# Reshaping a nanobody against a DUF402 domain-containing protein

The target is a DUF402 domain-containing protein from an Anaerolineales bacterium, and the binder is a nanobody. Residues are numbered sequentially along each chain as shown.

Target sequence: MRPRATAQSWRIKPMPAQTHALLIAGTYSSQEMQQIALGFIPVDQQDRWFLYFADGWLHVHRSWTGTCIFQLQLTPAEDGGFQTETLIVNRDPAEYRMTDDEYNVALVSYLIDHLLLNRFAELPLPGKMSDADAARHRQHVMGSKPGGSIRLNIVNGQ

Starting nanobody, the first template: QVQLQESGGGLVQPGGSLRLSCAASGSTFLIPMMGWYRQAPGKQRELVAAINRDGITNYADSVKGRFTISRDNAKNTVYLQMNSLKPEDTAVYYCTADDDAEDLDYWGQGTQVTVSS

Folding the sequences together gives this model.
């Protein structure tokens, strides 16, 4: 079992005052929530994210800068699982300029599935991209190492 | 749009040294993370070294103790001092920049480093 991340496990910056909040629908089983609550502590220099869960919120940070990109509220459901409620997105343009709600929901869902639940998920793209730009986007999100089950030769041909 | 210009590559004998430079232009903000990747023929790209704007560094195990990354924030420029070069360091070295505010990483065109006796 991987070590549980806390706010002290990695460097972090606070979410700035400029934010956008939206409600999202989603559920996680109690077994999934056990994994989500562990978060993700960067191990490899290619790891681009640090995630920790505290006080009902999943905090999602870029690992190299500590910039807080997302905060996702997860609350207990009657069936013993958890449900998503509020997603808070960084809207300080000096820190994060992706304003597409569909992309941001897909990205936080991808990070949970890929990093916390260790299962296949498709990396979202922020619109139409050439193969070269998609590779640069993958590098931006996940680093140069293949990020788990998306190890397809779609963008690198080797 | 961020543009990256590498310089400093070349041919060097084993045990020699090279210093790579990469200047970034086109950003209104100090770039949060800059670094160097390398790719040898037939191999995947690998991280060599990275440095954030506060001066925190990381190195690949294969270069630790031999390579030093540094940056000059006033010039938005990153440097890679490469000492004790080995034939296995032969690769194209790419400067990269990652800005959390963007949706993709930026890459330079690459500079060849060849270590040969």
């Amino acid at each position: 079992m991987r070590p549980r991340a806390t706010a002290q496990s990695w460097r972090i910056k606070p979410m700035p005052a400029q934010t956008h909040a939206l409600l999202i629908a989603g559920t996680y089983s109690s077994q999934e929530m056990q994994q989500i609550a562990l978060g993700f502590i960067p191990v490899d220099q290619q790891d681009r994210w640090f995630l920790y869960f505290a006080d009902g919120w999943l905090h999602v940070h870029r690992s190299w800068t500590g910039t807080c990109i997302f905060q996702l509220q997860l609350t207990p459901a009657e069936d013993g699982g958890f449900q998503t409620e509020t997603l808070i997105v960084n809207r300080d343009p000096a820190e994060y300029r992706m304003t597409d709600d569909e992309y941001n929901v897909a990205l936080v869902s991808y990070l949970i599935d890929h990093l916390l639940l260790n299962r296949f998920a498709e990396l979202p793209l922020p619109g139409k991209m050439s193969d070269a730009d998609a590779a640069r986007h993958r590098q931006h999100v996940m680093g140069s190492k293949p990020g788990g089950s998306i190890r397809l030769n779609i963008v690198n041909g080797q | 749009q961020v543009q990256l210009q590498e310089s400093g590559g070349g041919l060097v004998q084993p045990g020699g040294s090279l210093r790579l430079s990469c200047a970034a232009s086109g950003s209104t903000f100090l770039i949060p993370m800059m670094g160097w990747y390398r790719q040898a023929p037939g191999k995947q790209r690998e991280l060599v070294a990275a440095i954030n704007r506060d001066g925190i560094t990381n190195y690949a195990d294969s270069v630790k103790g031999r390579f030093t990354i540094s940056r000059d924030n006033a010039k938005n420029t990153v440097y890679l001092q490469m000492n004790s070069l080995k034939p296995e360091d032969t690769a194209v070295y790419y400067c990269t920049a990652d800005d959390d505010a963007e949706d993709l990483d930026y890459w330079g065109q690459g500079t060849q480093v060849t270590v040969s006796s």

Everything said here about structure and binding comes from computation; none of it has been measured.

## D105R

The first candidate changes D105, late in the binder's CDR3, to arginine. Provided D105R is present, the binder's hold on the target is predicted to loosen.

In the template, D105 forms a salt bridge with the target's R48, hydrogen-bonds to H140, and packs against Q139 and H140. R105 keeps the packing and a backbone-to-backbone hydrogen bond with R136, but now sits near R48 with the same charge. Nearby, the binder's D98 and D100 both lose their salt bridges with the target's R62. The likely reason for the loss is charge: an attraction to R48 has become a repulsion. The template is unchanged.

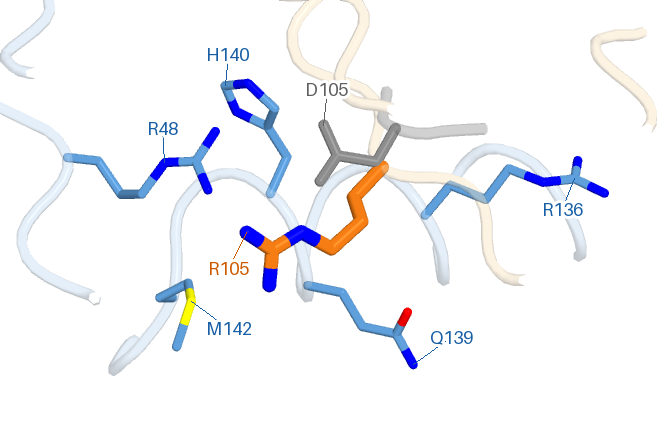
Close-up of D105R, with the old side chain in gray, the new one in orange and the target's R48, R136, Q139, H140 and M142 in blue. Dashes in these pictures mark polar contacts in a single prediction; only those that persist from model to model count as bonds in the text.

## A101Q

Consider A101Q, in the middle of CDR3. Relative to the template, the affinity of this candidate for the target is predicted to be lowered.

A101 lies along the target's E95, Y96 and R97, packing on all three and pairing backbone to backbone with E95 and R97. The model does not place Q101 reliably, so it cannot be said which of these contacts survive. One plausible reading is that a longer, polar side chain fits poorly where alanine lies close to the target. The starting design remains the template.

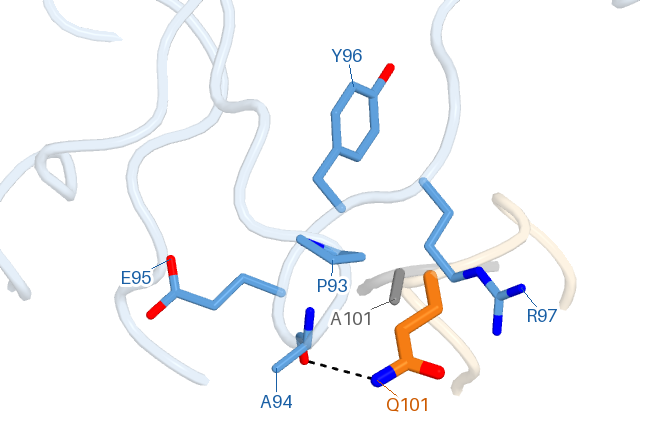
Close-up of A101Q with the target's P93, A94, E95, Y96 and R97.

## A101L

The same alanine is now changed to leucine, which is also longer but greasy rather than polar. The binder with A101L should, by prediction, bind the target far less avidly than the template.

The contacts at stake are the same: packing along E95, Y96 and R97, and the backbone pairing with E95 and R97. L101 has no dependable modelled position either, so its own contacts can't be read. Since a polar and a nonpolar replacement both fall short, size is the more likely problem, though this remains an inference. A101 stays in the template.

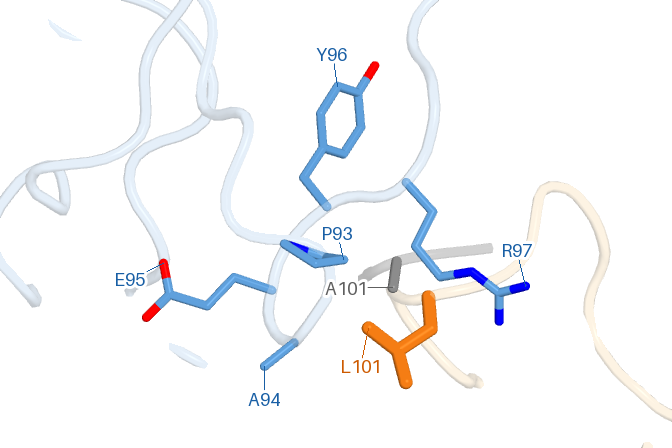
Close-up of A101L with the target's P93, A94, E95, Y96 and R97.

## D99Y

This candidate changes D99, also in CDR3, to tyrosine. The interface with the target after D99Y is plausibly much less stable, according to the prediction.

D99 does little in the template, making only slight contact with the target's R97 and H140. The modelled position of Y99 is too uncertain to interpret, so the contacts do not show what goes wrong. Tyrosine does remove a negative charge close to the positively charged R97 and adds a bulky ring, and either could contribute. The template keeps D99.

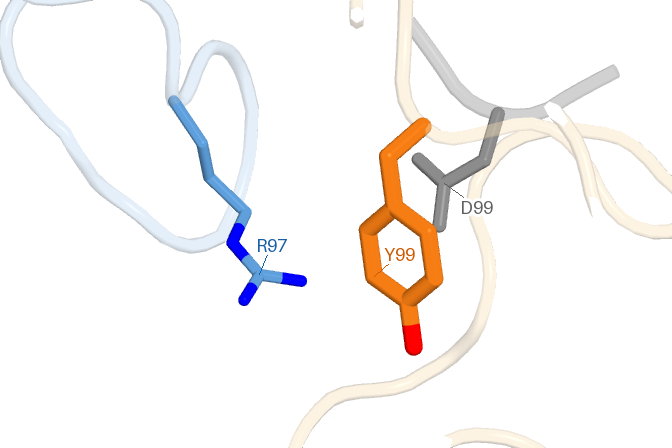
Close-up of D99Y with the target's R97.

## Y59F with D98Y

Two changes come together here: Y59F in CDR2 and D98Y in CDR3. When they are applied, contact with the target is predicted to weaken.

Y59 has no steady contact with the target, and F59 gains a hydrogen bond from its backbone to Q45. D98 has more to lose: it forms salt bridges with the target's R48 and R62 and hydrogen-bonds to H140, whereas Y98 only packs on R48. Some contacts appear elsewhere, including a salt bridge between the binder's D54 and the target's K13, but they do not make up the difference. Losing a negative charge that faces two arginines is a reasonable explanation, although the pair was not separated. Neither change is kept.

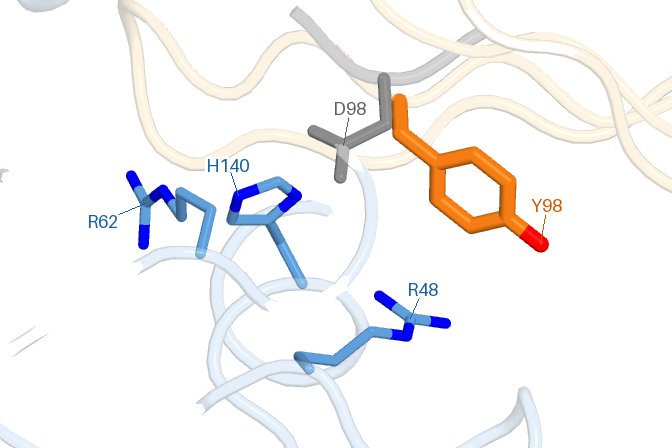
Close-up of D98Y with the target's R48, R62 and H140.

## N58G

N58, in CDR2, is changed to glycine. The effect of N58G on binding is predicted to be favorable.

In the template, N58 packs on the target's Q45 and W64. G58, with no side chain, makes only slight contact with either. The design therefore improves while losing visible packing, and the contacts do not explain why. Perhaps the asparagine was a poor fit beside W64, so that removing it costs little. N58G is carried forward, and the design containing it becomes the template.

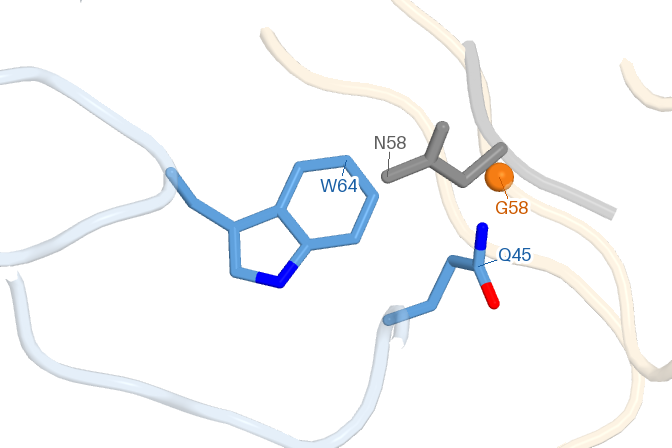
Close-up of N58G with the target's Q45 and W64.

## D100T with D105N

This candidate changes two CDR3 acids to neutral polar residues, D100T and D105N. Provided both are present, the binder's hold on the target is predicted to loosen greatly.

D100 forms a salt bridge with the target's R62, hydrogen-bonds to T65 and T67, and packs on R62 and T65. D105 forms a salt bridge with R48 and reaches Q139 and H140. Neither new residue is placed with confidence, so any remaining hydrogen bonds are unknown. What is certain is that threonine and asparagine carry no charge to offer R62 and R48, which probably matters. The share of each change can't be told apart. The template retains both acids.

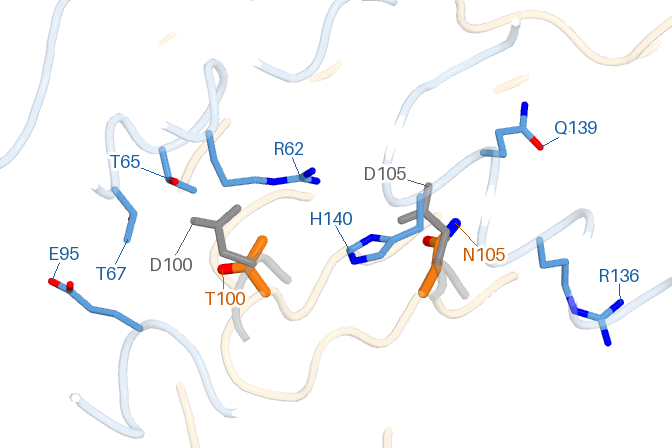
Close-up of D100T and D105N with the target's R62, T65, T67, E95, R136, Q139 and H140.

## Y59L with L104W

Consider Y59L in CDR2 together with L104W in CDR3. Relative to the template, the affinity of this candidate for the target is predicted to be greatly lowered.

Y59 makes only slight contact with the target's Q45. L104 is more engaged, packing on D133, R136 and H137. Neither L59 nor W104 has a trustworthy modelled position, so the contacts do not settle the cause. The much larger tryptophan may not fit where leucine packs, but Y59L could also contribute. Both original residues stay.

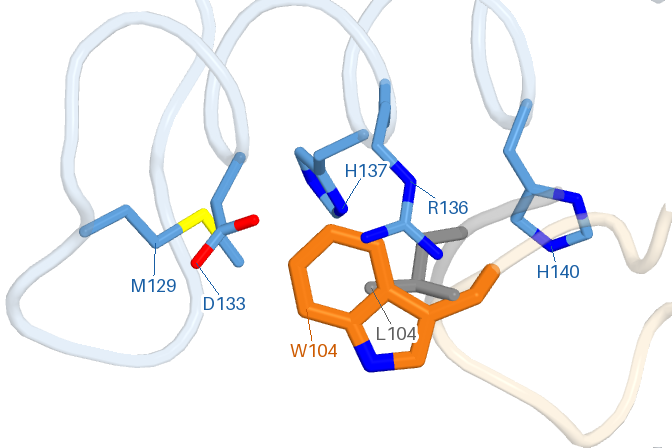
Close-up of L104W with the target's M129, D133, R136, H137 and H140.

## M33V with D100E

M33V, in CDR1, shortens a hydrophobic side chain; D100E, in CDR3, lengthens an acidic one. The binder with both changes should, by prediction, bind the target more avidly than the template.

V33 still packs on the target's W64, as M33 did. E100 keeps the salt bridge with R62 and the hydrogen bonds to T65 and T67, and adds packing on H140. Elsewhere, the binder's D54 now pairs with K13 and D99 with R97, while A101 loses its contacts with E95. The extra reach of glutamate, with its charge intact, may help, but the gain belongs to the pair. Both changes enter the template.

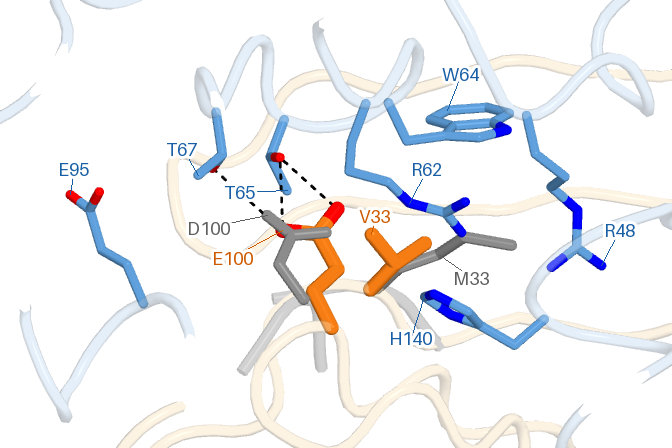
Close-up of D100E and M33V with the target's R48, R62, W64, T65, T67, E95 and H140.

## V33G

The valine at position 33 is changed to glycine. The interface with the target after V33G is plausibly far less stable, according to the prediction.

V33 packs on the target's W64, and G33 scarcely reaches it. Other binder residues close in, with L47 and D98 both now packing on W64, yet the design still falls well behind. The likely reason is the lost hydrophobic side chain next to a large aromatic one. V33 stays in the template.

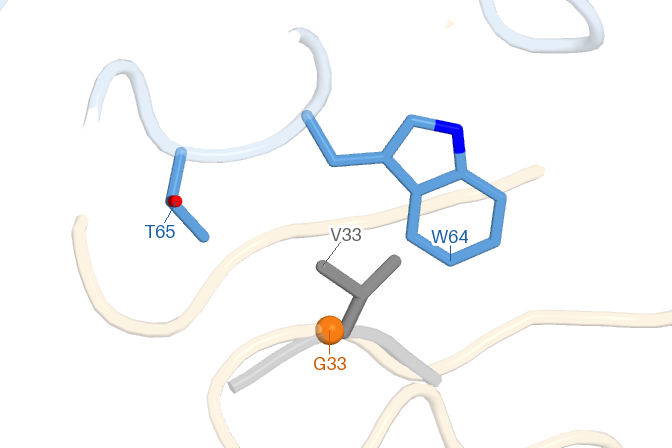
Close-up of V33G with the target's W64 and T65.

## E100L

E100 is changed to leucine, which is similar in bulk but uncharged. When E100L is applied, contact with the target is predicted to weaken severely.

E100 has a salt bridge with the target's R62, hydrogen bonds to T65 and T67, and packing on R62, T65 and H140. L100 has none of these and packs on E95 instead. The binder's A101 also loses its backbone pairing with R97. A greasy side chain cannot answer the charge of R62, which is probably the main cost. The template keeps E100.

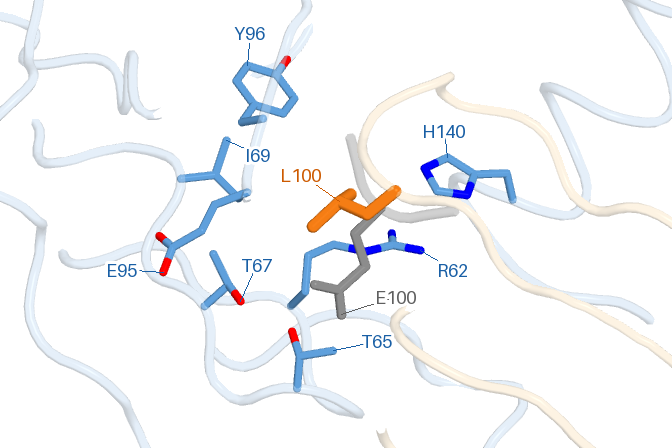
Close-up of E100L with the target's R62, T65, T67, I69, E95, Y96 and H140.

## G58Q

The glycine at position 58 is changed to glutamine. The effect of G58Q on binding is predicted to be detrimental.

Locally, Q58 seems to do more than G58: it hydrogen-bonds to the target's Q45 and packs on Q45 and W64. Elsewhere, though, the binder's Y37 loses its hydrogen bond to R48, and E100 loses the one to T67. A larger side chain at 58 may disturb its surroundings more than its own contacts repay. G58 remains.

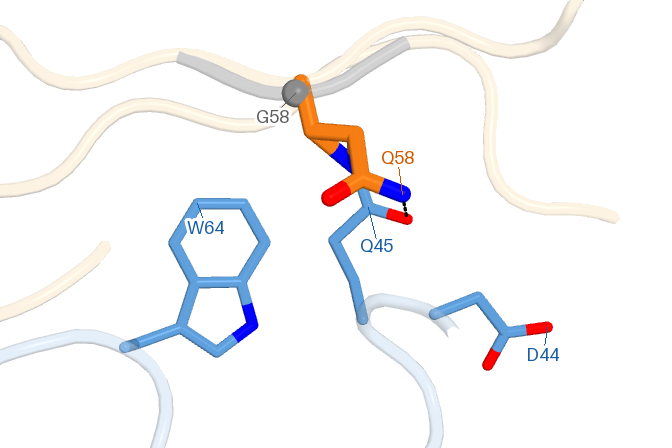
Close-up of G58Q with the target's D44, Q45 and W64.

## V33I

Position 33 now takes isoleucine, one carbon larger than valine. Provided V33I is present, the binder's hold on the target is predicted to loosen greatly.

I33 packs on W64, as V33 does, and also on T65. The local contact therefore grows, while Y37 loses its hydrogen bond to R48 and E100 its bond to T67. The added bulk may be more than this spot accommodates, though the contacts do not account for so large a drop. V33 stays.

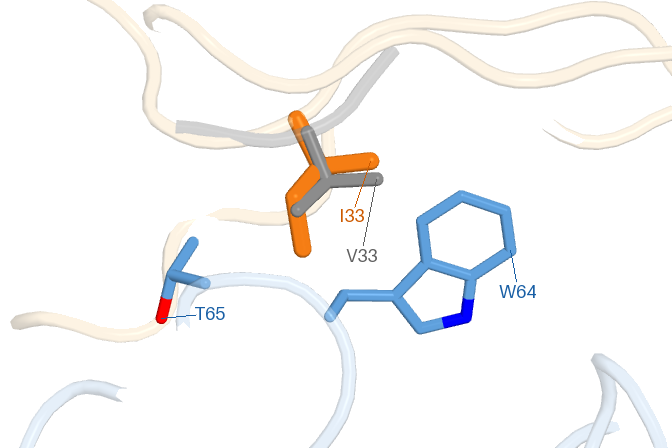
Close-up of V33I with the target's W64 and T65.

## P32V with D105S

Consider P32V in CDR1 together with D105S in CDR3. Relative to the template, the affinity of this candidate for the target is predicted to be greatly lowered.

V32 packs on the target's T65, which P32 only grazes. S105 keeps the backbone pairing with R136 and the packing on Q139 and H140, and its side chain hydrogen-bonds to the backbone of H140. It loses the salt bridge with R48, however, and the binder's F29 no longer packs on A94 or R97. The missing charge opposite R48 is a likely contributor, but P32V is not cleared. The template is unchanged.

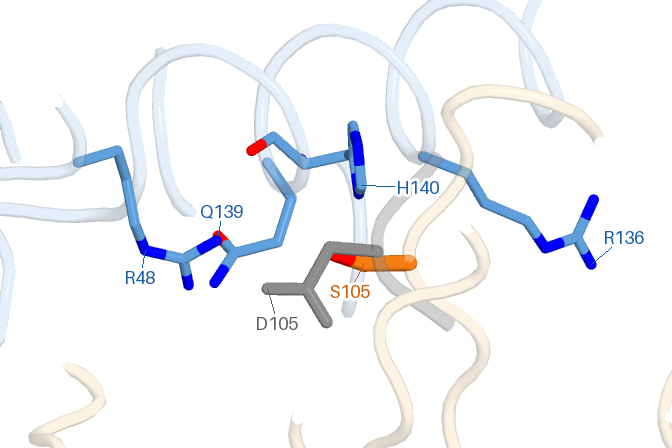
Close-up of D105S with the target's R48, R136, Q139 and H140.

## D103G

D103, in CDR3, is changed to glycine. The binder with D103G should, by prediction, bind the target more avidly than the template.

D103 packs on the target's M98, Y103 and H140 and hydrogen-bonds to Y103 and H140. G103 gives all of that up, and its backbone hydrogen-bonds to H137 instead. The binder's A101 regains packing on E95, while E100 loses its hydrogen bond to T67. This tally does not explain the gain; the aspartate's contacts may simply have been worth little. D103G joins the template.

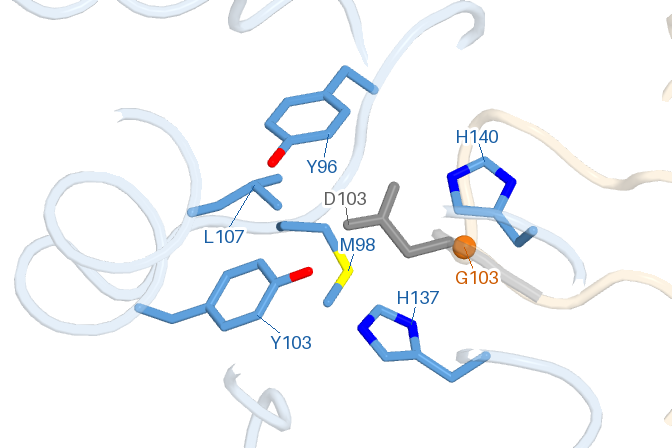
Close-up of D103G with the target's Y96, M98, Y103, L107, H137 and H140.

## The final design

The last template is the best design overall. It carries M33V, N58G, D100E and D103G, and is predicted to bind far better than the starting nanobody.

Final nanobody: QVQLQESGGGLVQPGGSLRLSCAASGSTFLIPVMGWYRQAPGKQRELVAAINRDGITGYADSVKGRFTISRDNAKNTVYLQMNSLKPEDTAVYYCTADDEAEGLDYWGQGTQVTVSS

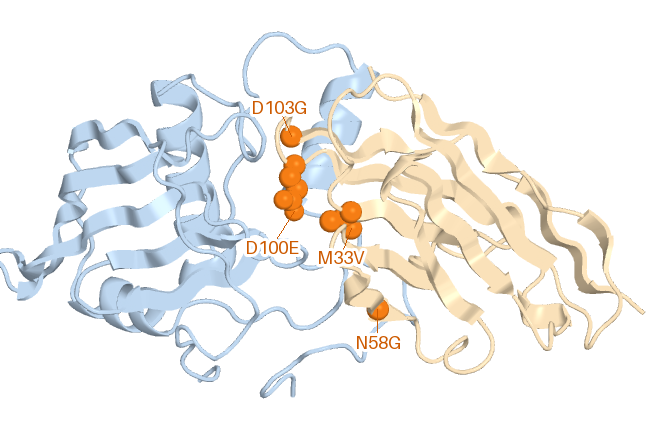
The whole final complex, with the target in pale blue, the binder in pale orange, and the side chains that differ from the start as orange spheres.

## What this target wants from a binder

Above all, the predictions favor acids in CDR3 facing the target's arginines. In the final model D98 pairs with R48 and R62, D99 and E102 with R97, E100 with R62, and D105 with R48. Every replacement that removes a charge at 98, 99, 100 or 105 is predicted to do worse, although some were tried only in pairs. At 100, leucine fails on its own, and glutamate is favored over aspartate only in company with M33V. Arginine at 105 is best avoided.

Position 33 needs a mid-sized hydrophobic side chain against W64. Valine is favored over both glycine and isoleucine; its advantage over methionine is not isolated.

Other positions favor small residues. Alanine suits 101, beside E95 and R97, better than glutamine or leucine. Glycine is favored at 58 over asparagine and glutamine, and at 103 over aspartate, even though the larger side chains make more contacts. Leucine at 104 packs well on D133, R136 and H137, but the case against tryptophan there is clouded by the accompanying Y59L.

The broader lesson is that added contacts do not guarantee a better prediction. For this target, the predictions favor keeping the acids opposite the arginines, a modest hydrophobic residue on W64, and little bulk at 58, 101 and 103.